# Side-chain changes in a nanobody directed at ribosomal protein bS20

The starting design is a nanobody (VHH) that lies across a helical face of small ribosomal subunit protein bS20 from Candidatus Uhrbacteria. All structures and outcomes described here are computed, and none has been tested experimentally.

Target: MPNTSAAKKDLRQSSKRAERNTRIKEGMLYAAKMVRKAVESGNVEEARKQVLVAQQIFAKAAQKDIIKKNTASRRTSRLAKRVHALGSQK

Starting design: QVQLQESGGGLVQAGGSLRLSCAASRSLSSNGQLNWYRQPPGMQRELVATILSDGIIVYADSVKGRFTISRDRARNTVYLQMNSLKPEDTGVYYCNALTRGGGGLPFDDYWGQGTQVTVSS

Modelled complex:
Amino acid sequence: MPNTSAAKKDLRQSSKRAERNTRIKEGMLYAAKMVRKAVESGNVEEARKQVLVAQQIFAKAAQKDIIKKNTASRRTSRLAKRVHALGSQK
Amino acid sequence: QVQLQESGGGLVQAGGSLRLSCAASRSLSSNGQLNWYRQPPGMQRELVATILSDGIIVYADSVKGRFTISRDRARNTVYLQMNSLKPEDTGVYYCNALTRGGGGLPFDDYWGQGTQVTVSS
């Protein structure tokens, strides 16, 4: 079955999608890490900027069906909550 | 260039309510976040509430359940409804819009001039 011309084309296209999806997933992990780093450093200004970057990356992943829309929203919300905890009264 | 103007501050007794408004001079980017900050007397400015472009809302724990952020896109206005006010809510409240264009464009960070909220015991 995979040796037909149409089946071979489908395998190549599926492999390219898998590689793209891996890169997007790695980007999501990095974006979340950057928010946590900014929060741990106490830098509210940087942390809120990194949440905006993470939101955009998670939204793109949801558009590509790598994660569900509600998963993207929950992950963004959790990161934004960490920034609000950092911005607590002193 | 966007100008933000807060209004609705004032003096209120503990337990009372105020509604803050933040009018923007033009429509804000859909790729951003709108924030309310406050600066208590003699203290650093702190983040109070956030509404993200996709409608996600987050509050500081100290105001959760008492404050509500909302927006009216048609009027380019953000609101902060503050209920059950406490003396520790006293401070200057600032509206903030943080936006970023797609494709790695620089951040635009807009601030209002602030409105005073004073809660007496």

Numbering runs sequentially along each chain and follows no antibody scheme. The binder's CDR3 covers the target's Arg48, Lys49, Leu52 and Gln56, while CDR2 reaches Gln55 and the stretch from Ser73 to His84. Framework residues add hydrogen bonds to the target's Arg48, His84 and Gly87. Each design alters the binder and is compared with the reference, the best design so far, which is initially the starting one.

## 1. G32R/S53R

This design is predicted to bind far worse. Gly32 and Ser53 only graze the target's Leu52 and Gln55, respectively, and with arginines there the complex cannot be placed reliably. Large cationic side chains may suit this basic target poorly.

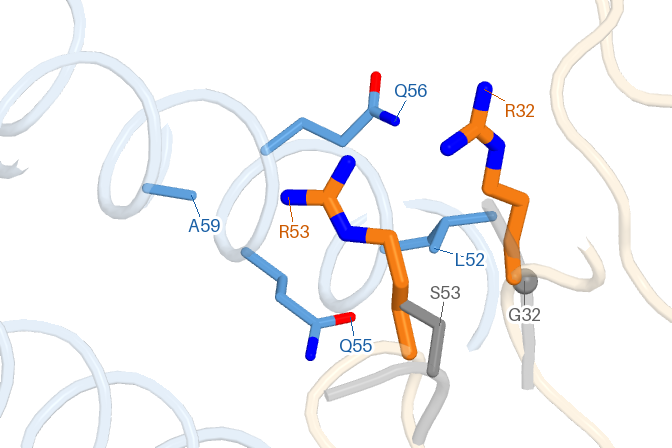
G32R and S53R near the target's Leu52, Gln55, Gln56 and Ala59, with old side chains gray, new ones orange and target residues blue. The close-ups each come from a single predicted structure, whose polar contacts are dashed; the text goes by what most predictions agree on, which may be fewer bonds.

## 2. N96Y/R100S

These CDR3 changes are expected to hurt greatly. In the reference, Asn96 hydrogen-bonds to the target's Arg48 and Arg100 to its Gln56. The variant has no dependable binding position, and either replacement could be responsible.

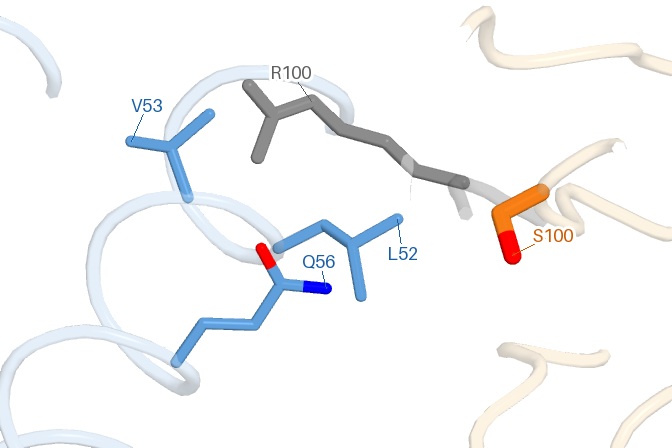
R100S, overlaid on the reference pose, beside the target's Leu52, Val53 and Gln56.

## 3. T50S/D109P

A large loss of affinity is predicted, with no clear pose. Thr50 both packs against and hydrogen-bonds to the target's His84, and serine keeps its hydroxyl but lacks its methyl. Proline cannot reproduce the salt bridge from Asp109 to the target's Arg48.

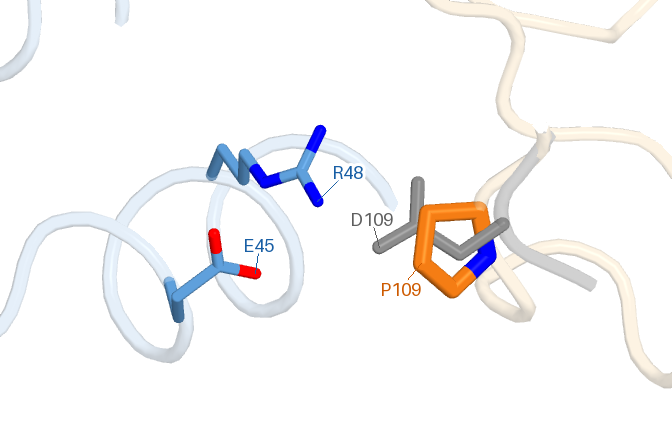
D109P, overlaid on the reference pose, near the target's Glu45 and Arg48.

## 4. N31D/D109L

The pair is expected to reduce affinity sharply and leaves the pose uncertain. Asn31 only brushes the target's Leu52 and Gln56. Leucine at 109 removes a like charge near the target's Glu45 but also forfeits the Arg48 salt bridge, which may matter more.

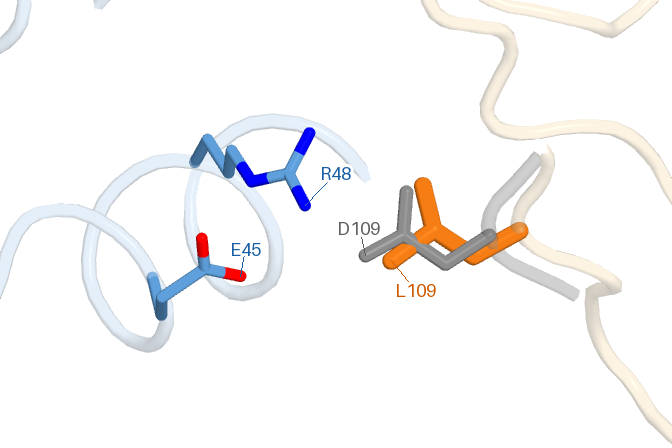
D109L, overlaid on the reference pose, near the target's Glu45 and Arg48.

## 5. T50Q/V58L

Binding is predicted to be much worse. Both original residues touch the target's His84, and Val58 also rests on its Ala80 and Lys81. Both replacements are longer, but without a reliable pose their effects cannot be separated.

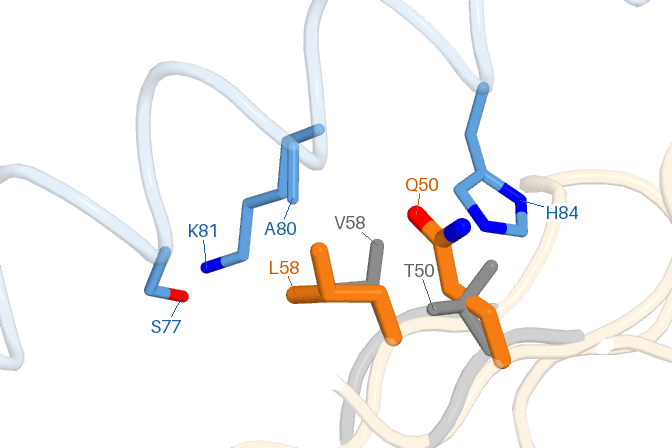
T50Q and V58L, overlaid on the reference pose, against the target's Ser77, Ala80, Lys81 and His84.

## 6. L52F/Y59F

These CDR2 changes are expected to hurt badly, and no convincing complex emerges. The binder's Leu52 lies against the target's Gln55, where a rigid ring may not fit. Tyr59, which loses its hydroxyl, makes only marginal contact with the target's His84.

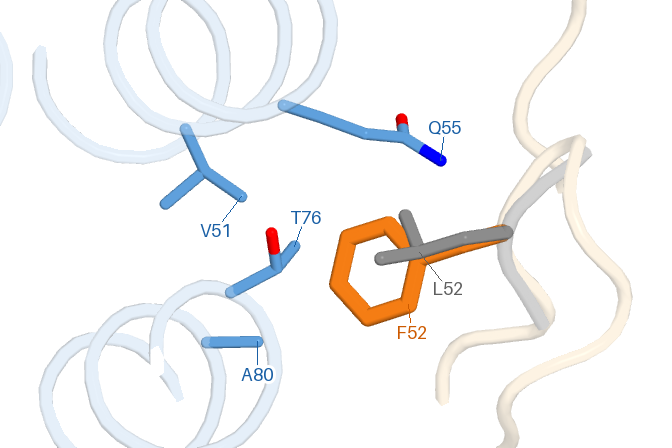
L52F, overlaid on the reference pose, among the target's Val51, Gln55, Thr76 and Ala80.

## 7. R100P/D109A

The design is predicted to bind far worse and has no settled pose. Neither new side chain can make the original links to the target's Gln56 and Arg48. Every replacement of Asp109 so far accompanies a steep decline, which suggests that its charge matters.

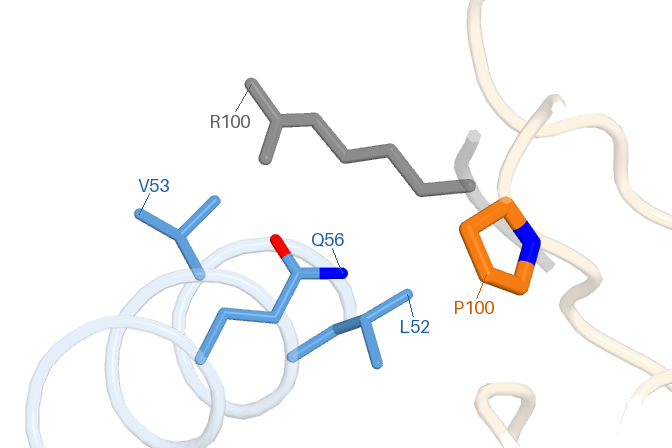
R100P, overlaid on the reference pose, beside the target's Leu52, Val53 and Gln56.

## 8. S53G/G104T

Little change in affinity is expected, and the reference stays. The nanobody adopts a different pose, however, with Gly53 skimming the target's Arg23 where Ser53 skimmed Gln55. Position 104 makes no lasting contact in either form, so the result says little about the original site.

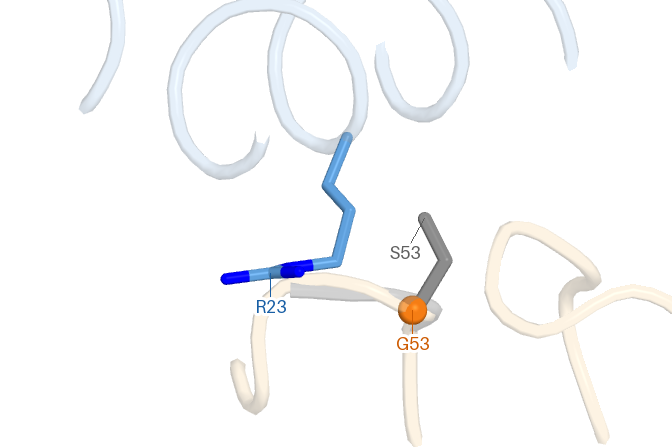
S53G near the target's Arg23, with the old binder overlaid on the new pose.

## 9. D54Y/R100P

This design is predicted to bind about as well as the reference, which is retained. The hydrogen bonds from Asp54 and Arg100 to the target's Gln55 and Gln56 give way to packing of Tyr54 on its Ala59 and Pro100 on its Leu52. The backbone of the binder's Ser53 gains a bond to Gln55. Since proline is tolerated here, D109A becomes the likelier cause of the decline in design 7.

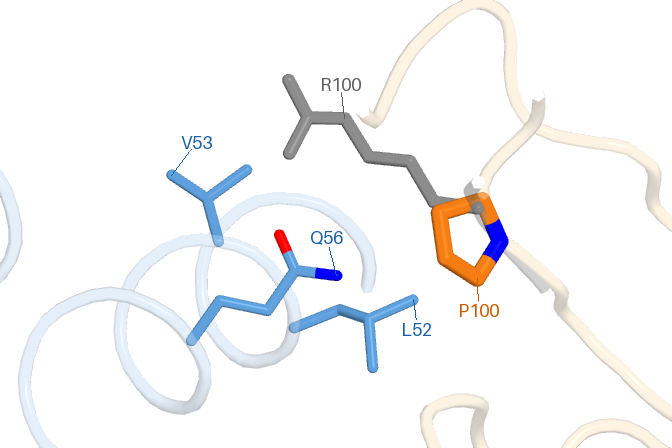
R100P beside the target's Leu52, Val53 and Gln56.

## 10. V58L/T99I

The pair is expected to enhance affinity, and this design becomes the reference. Leu58 covers the same target residues as valine (Ala80, Lys81 and His84), perhaps more fully, while position 99 still only grazes the target's Leu52. The binder's Glu46, Leu47 and Arg100 gain contacts with the target's Lys90, Ser88 and Val53, respectively. Thr50 loses its packing on His84. Neither change can be credited alone, but the tolerance of Leu58 casts suspicion on T50Q in design 5.

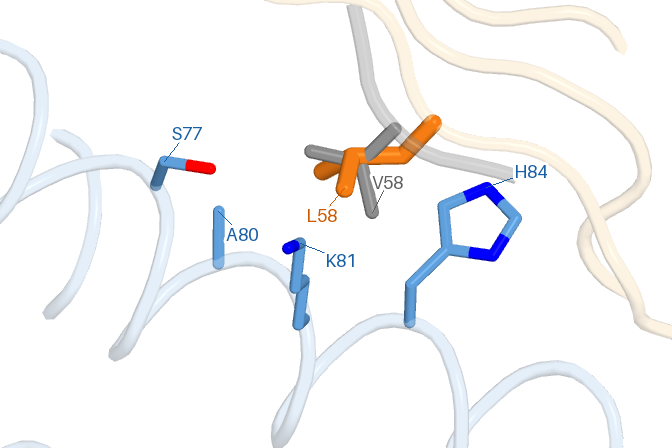
V58L against the target's Ser77, Ala80, Lys81 and His84.

## 11. S53Q/Y59F

These changes are expected to reduce affinity. In the new reference, Ser53 hydrogen-bonds to the target's Gln55, whereas glutamine merely leans on it, which plausibly contributes to the loss. Position 59 remains peripheral. The binder's Thr50 gains a backbone bond to the target's His84, but its Glu46 leaves Lys90.

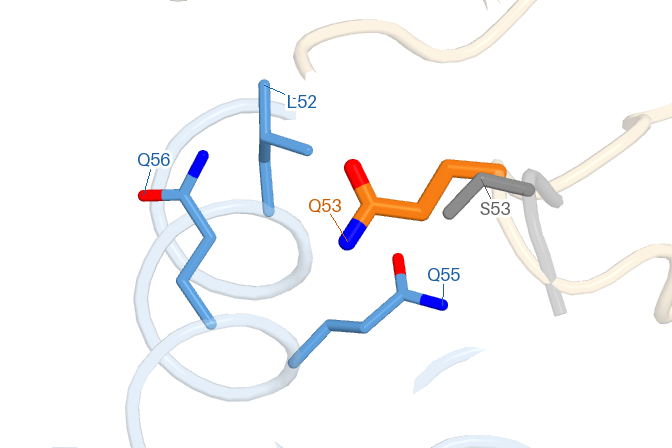
S53Q near the target's Leu52, Gln55 and Gln56.

## 12. G32L/R100K

Far worse binding is predicted, with no trustworthy pose. Lysine keeps the charge of Arg100 but may not reproduce its packing on the target's Leu52, Val53 and Gln56, or its bonds to Gln56. Gly32 sits just off the target's Leu52 and Gln55. Both of its replacements accompany a lost pose, so this position may need glycine's small size or flexibility.

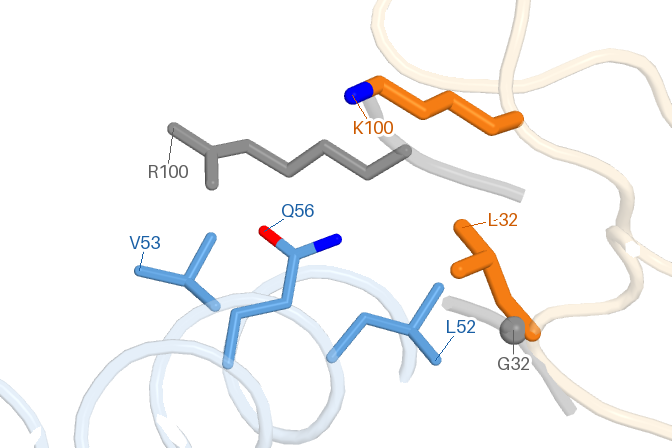
G32L and R100K near the target's Leu52, Val53 and Gln56.

## 13. Q33M/I57L

This design is predicted to bind better and becomes the reference. Gln33, by now only loosely touching the target's Arg48, Val51 and Leu52, is replaced by a methionine that packs on Leu52. Position 57 makes no steady contact either way, so the nonpolar pairing is the likelier source of the gain. The binder's Glu46, Leu52 and Phe107 meanwhile lose packing on the target's Lys90, Gln55 and Val53, respectively.

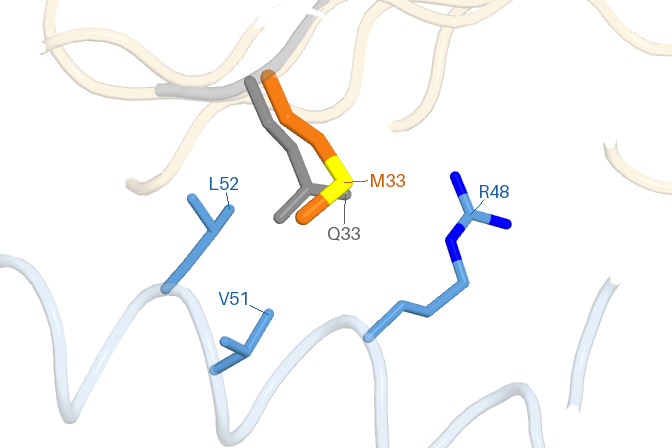
Q33M near the target's Arg48, Val51 and Leu52.

## 14. M33Y/T50L

The changes are expected to hurt severely, and the pose becomes unreliable. A stiff ring replaces the flexible methionine on the target's Leu52, and leucine cannot make the hydrogen bond from Thr50 to the target's His84. Either could explain the result.

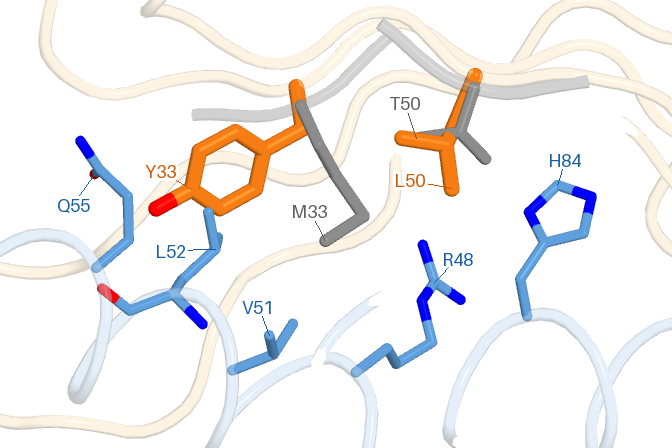
M33Y and T50L, overlaid on the reference pose, near the target's Arg48, Val51, Leu52, Gln55 and His84.

## 15. R100L/L105T

The pair is expected to help, and both changes enter the reference. Arg100 packs on the target's Val53 and Gln56 and hydrogen-bonds to the latter. Leu100 gives up that bond but extends the packing to the target's Leu52, probably suiting this largely nonpolar patch better. Position 105 stays clear of the target, although an indirect effect is possible.

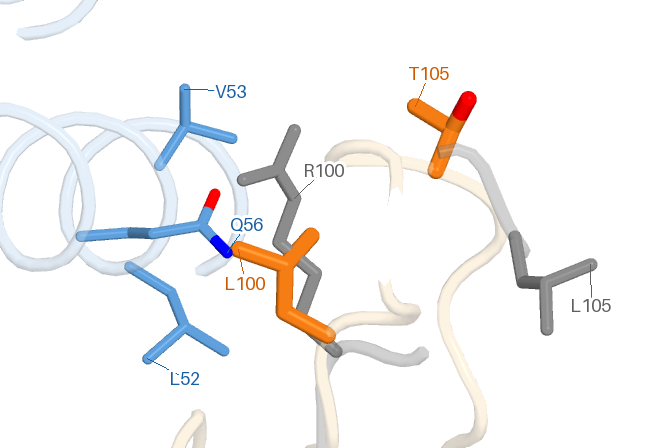
R100L and L105T, with the target's Leu52, Val53 and Gln56.

## 16. T50I/I56V

A steep fall in affinity is predicted, and the binder has no definite placement. Isoleucine keeps the branching of Thr50 but lacks the hydroxyl for bonding to the target's His84. Valine shortens Ile56, which rests on the target's Ser73, Thr76 and Ser77. All four replacements of Thr50 accompany large losses, suggesting that both its shape and its polarity matter.

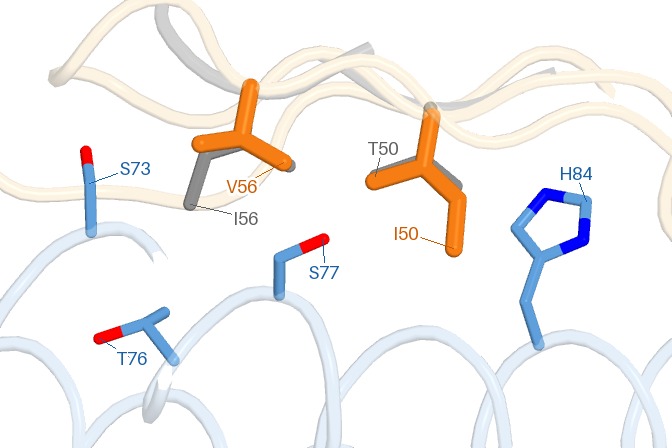
T50I and I56V, overlaid on the reference pose, against the target's Ser73, Thr76, Ser77 and His84.

## 17. D54G/F107Q

This design is predicted to bind worse. Gly54 loses the aspartate's hydrogen bond to the target's Gln55, and Gln107 abandons the phenylalanine's packing on its Lys49 and Leu52. New contacts with Gln55 from the binder's Leu52 and Ser53 backbone apparently do not compensate.

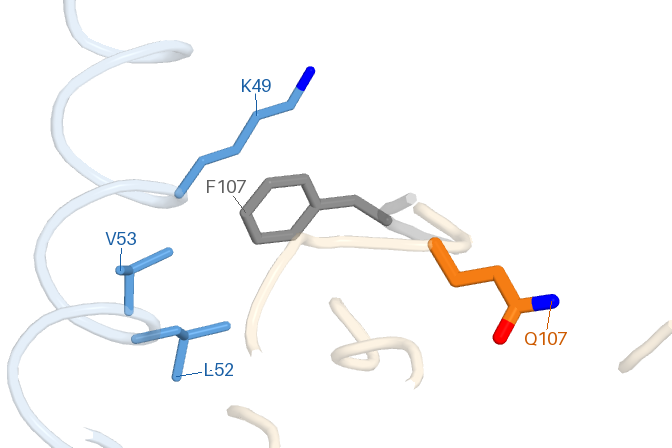
F107Q near the target's Lys49, Leu52 and Val53.

## 18. D54G/L100R

These changes are expected to reduce affinity. Gly54 makes no lasting contact, and Arg100 regains its bond to the target's Gln56 but loses the leucine's packing on the target's Leu52. The binder's Met33 adds a contact with Arg48. The result agrees with design 15, although D54G could account for it too.

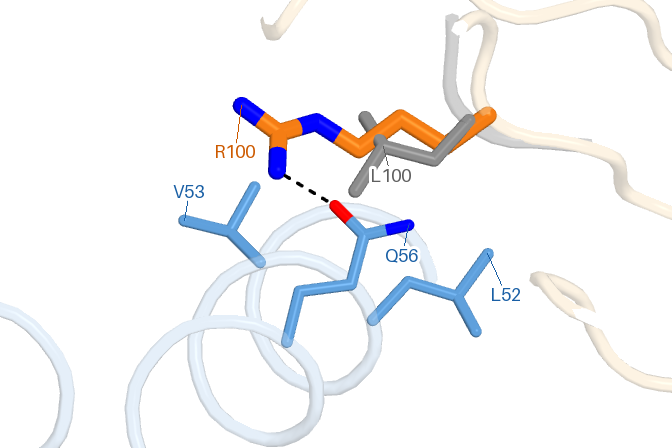
L100R beside the target's Leu52, Val53 and Gln56.

## The final design and what the target favors

Design 15 is the best overall, carrying Q33M/I57L/V58L/T99I/R100L/L105T. It is predicted to bind far better than the starting design, with moderate confidence in the modelled interface.

Final design: QVQLQESGGGLVQAGGSLRLSCAASRSLSSNGMLNWYRQPPGMQRELVATILSDGILLYADSVKGRFTISRDRARNTVYLQMNSLKPEDTGVYYCNALILGGGGTPFDDYWGQGTQVTVSS

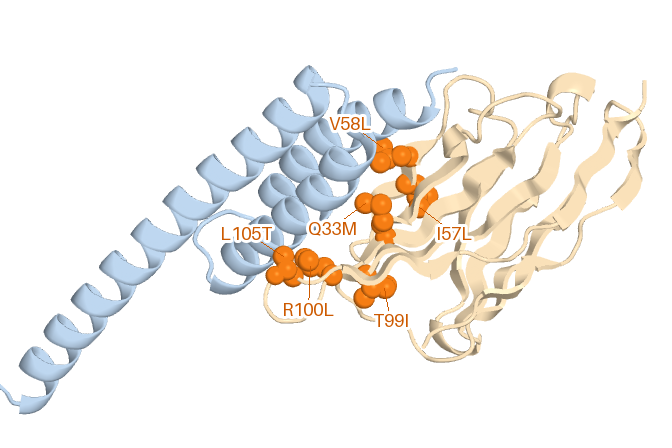
The whole final complex, with the target pale blue, the binder pale orange and side chains that differ from the start as orange spheres.

The predictions favor nonpolar cover over the target's Leu52 and its neighbors, supplied by the binder's Met33, Leu98, Leu100 and Phe107. Farther along the target, they favor aliphatic side chains at binder positions 47, 56 and 58, lying against the stretch from Ser73 to Gly87.

Polar partners complete the interface. The target's Arg48 is met by the binder's Asp109, Asn96 and Tyr37, its His84 by Thr50, and its Gln55 by Ser53 and Asp54, although tyrosine at 54 is tolerated in one design.

Because every change is tested in a pair, the cautions are inferences. The predictions argue most consistently against replacing Thr50, removing the charge of Asp109, enlarging Gly32 or Ser53, and trimming Asp54 to glycine. More tentatively, they disfavor aromatic rings at binder positions 33, 52 and 96, and a polar side chain in place of Phe107.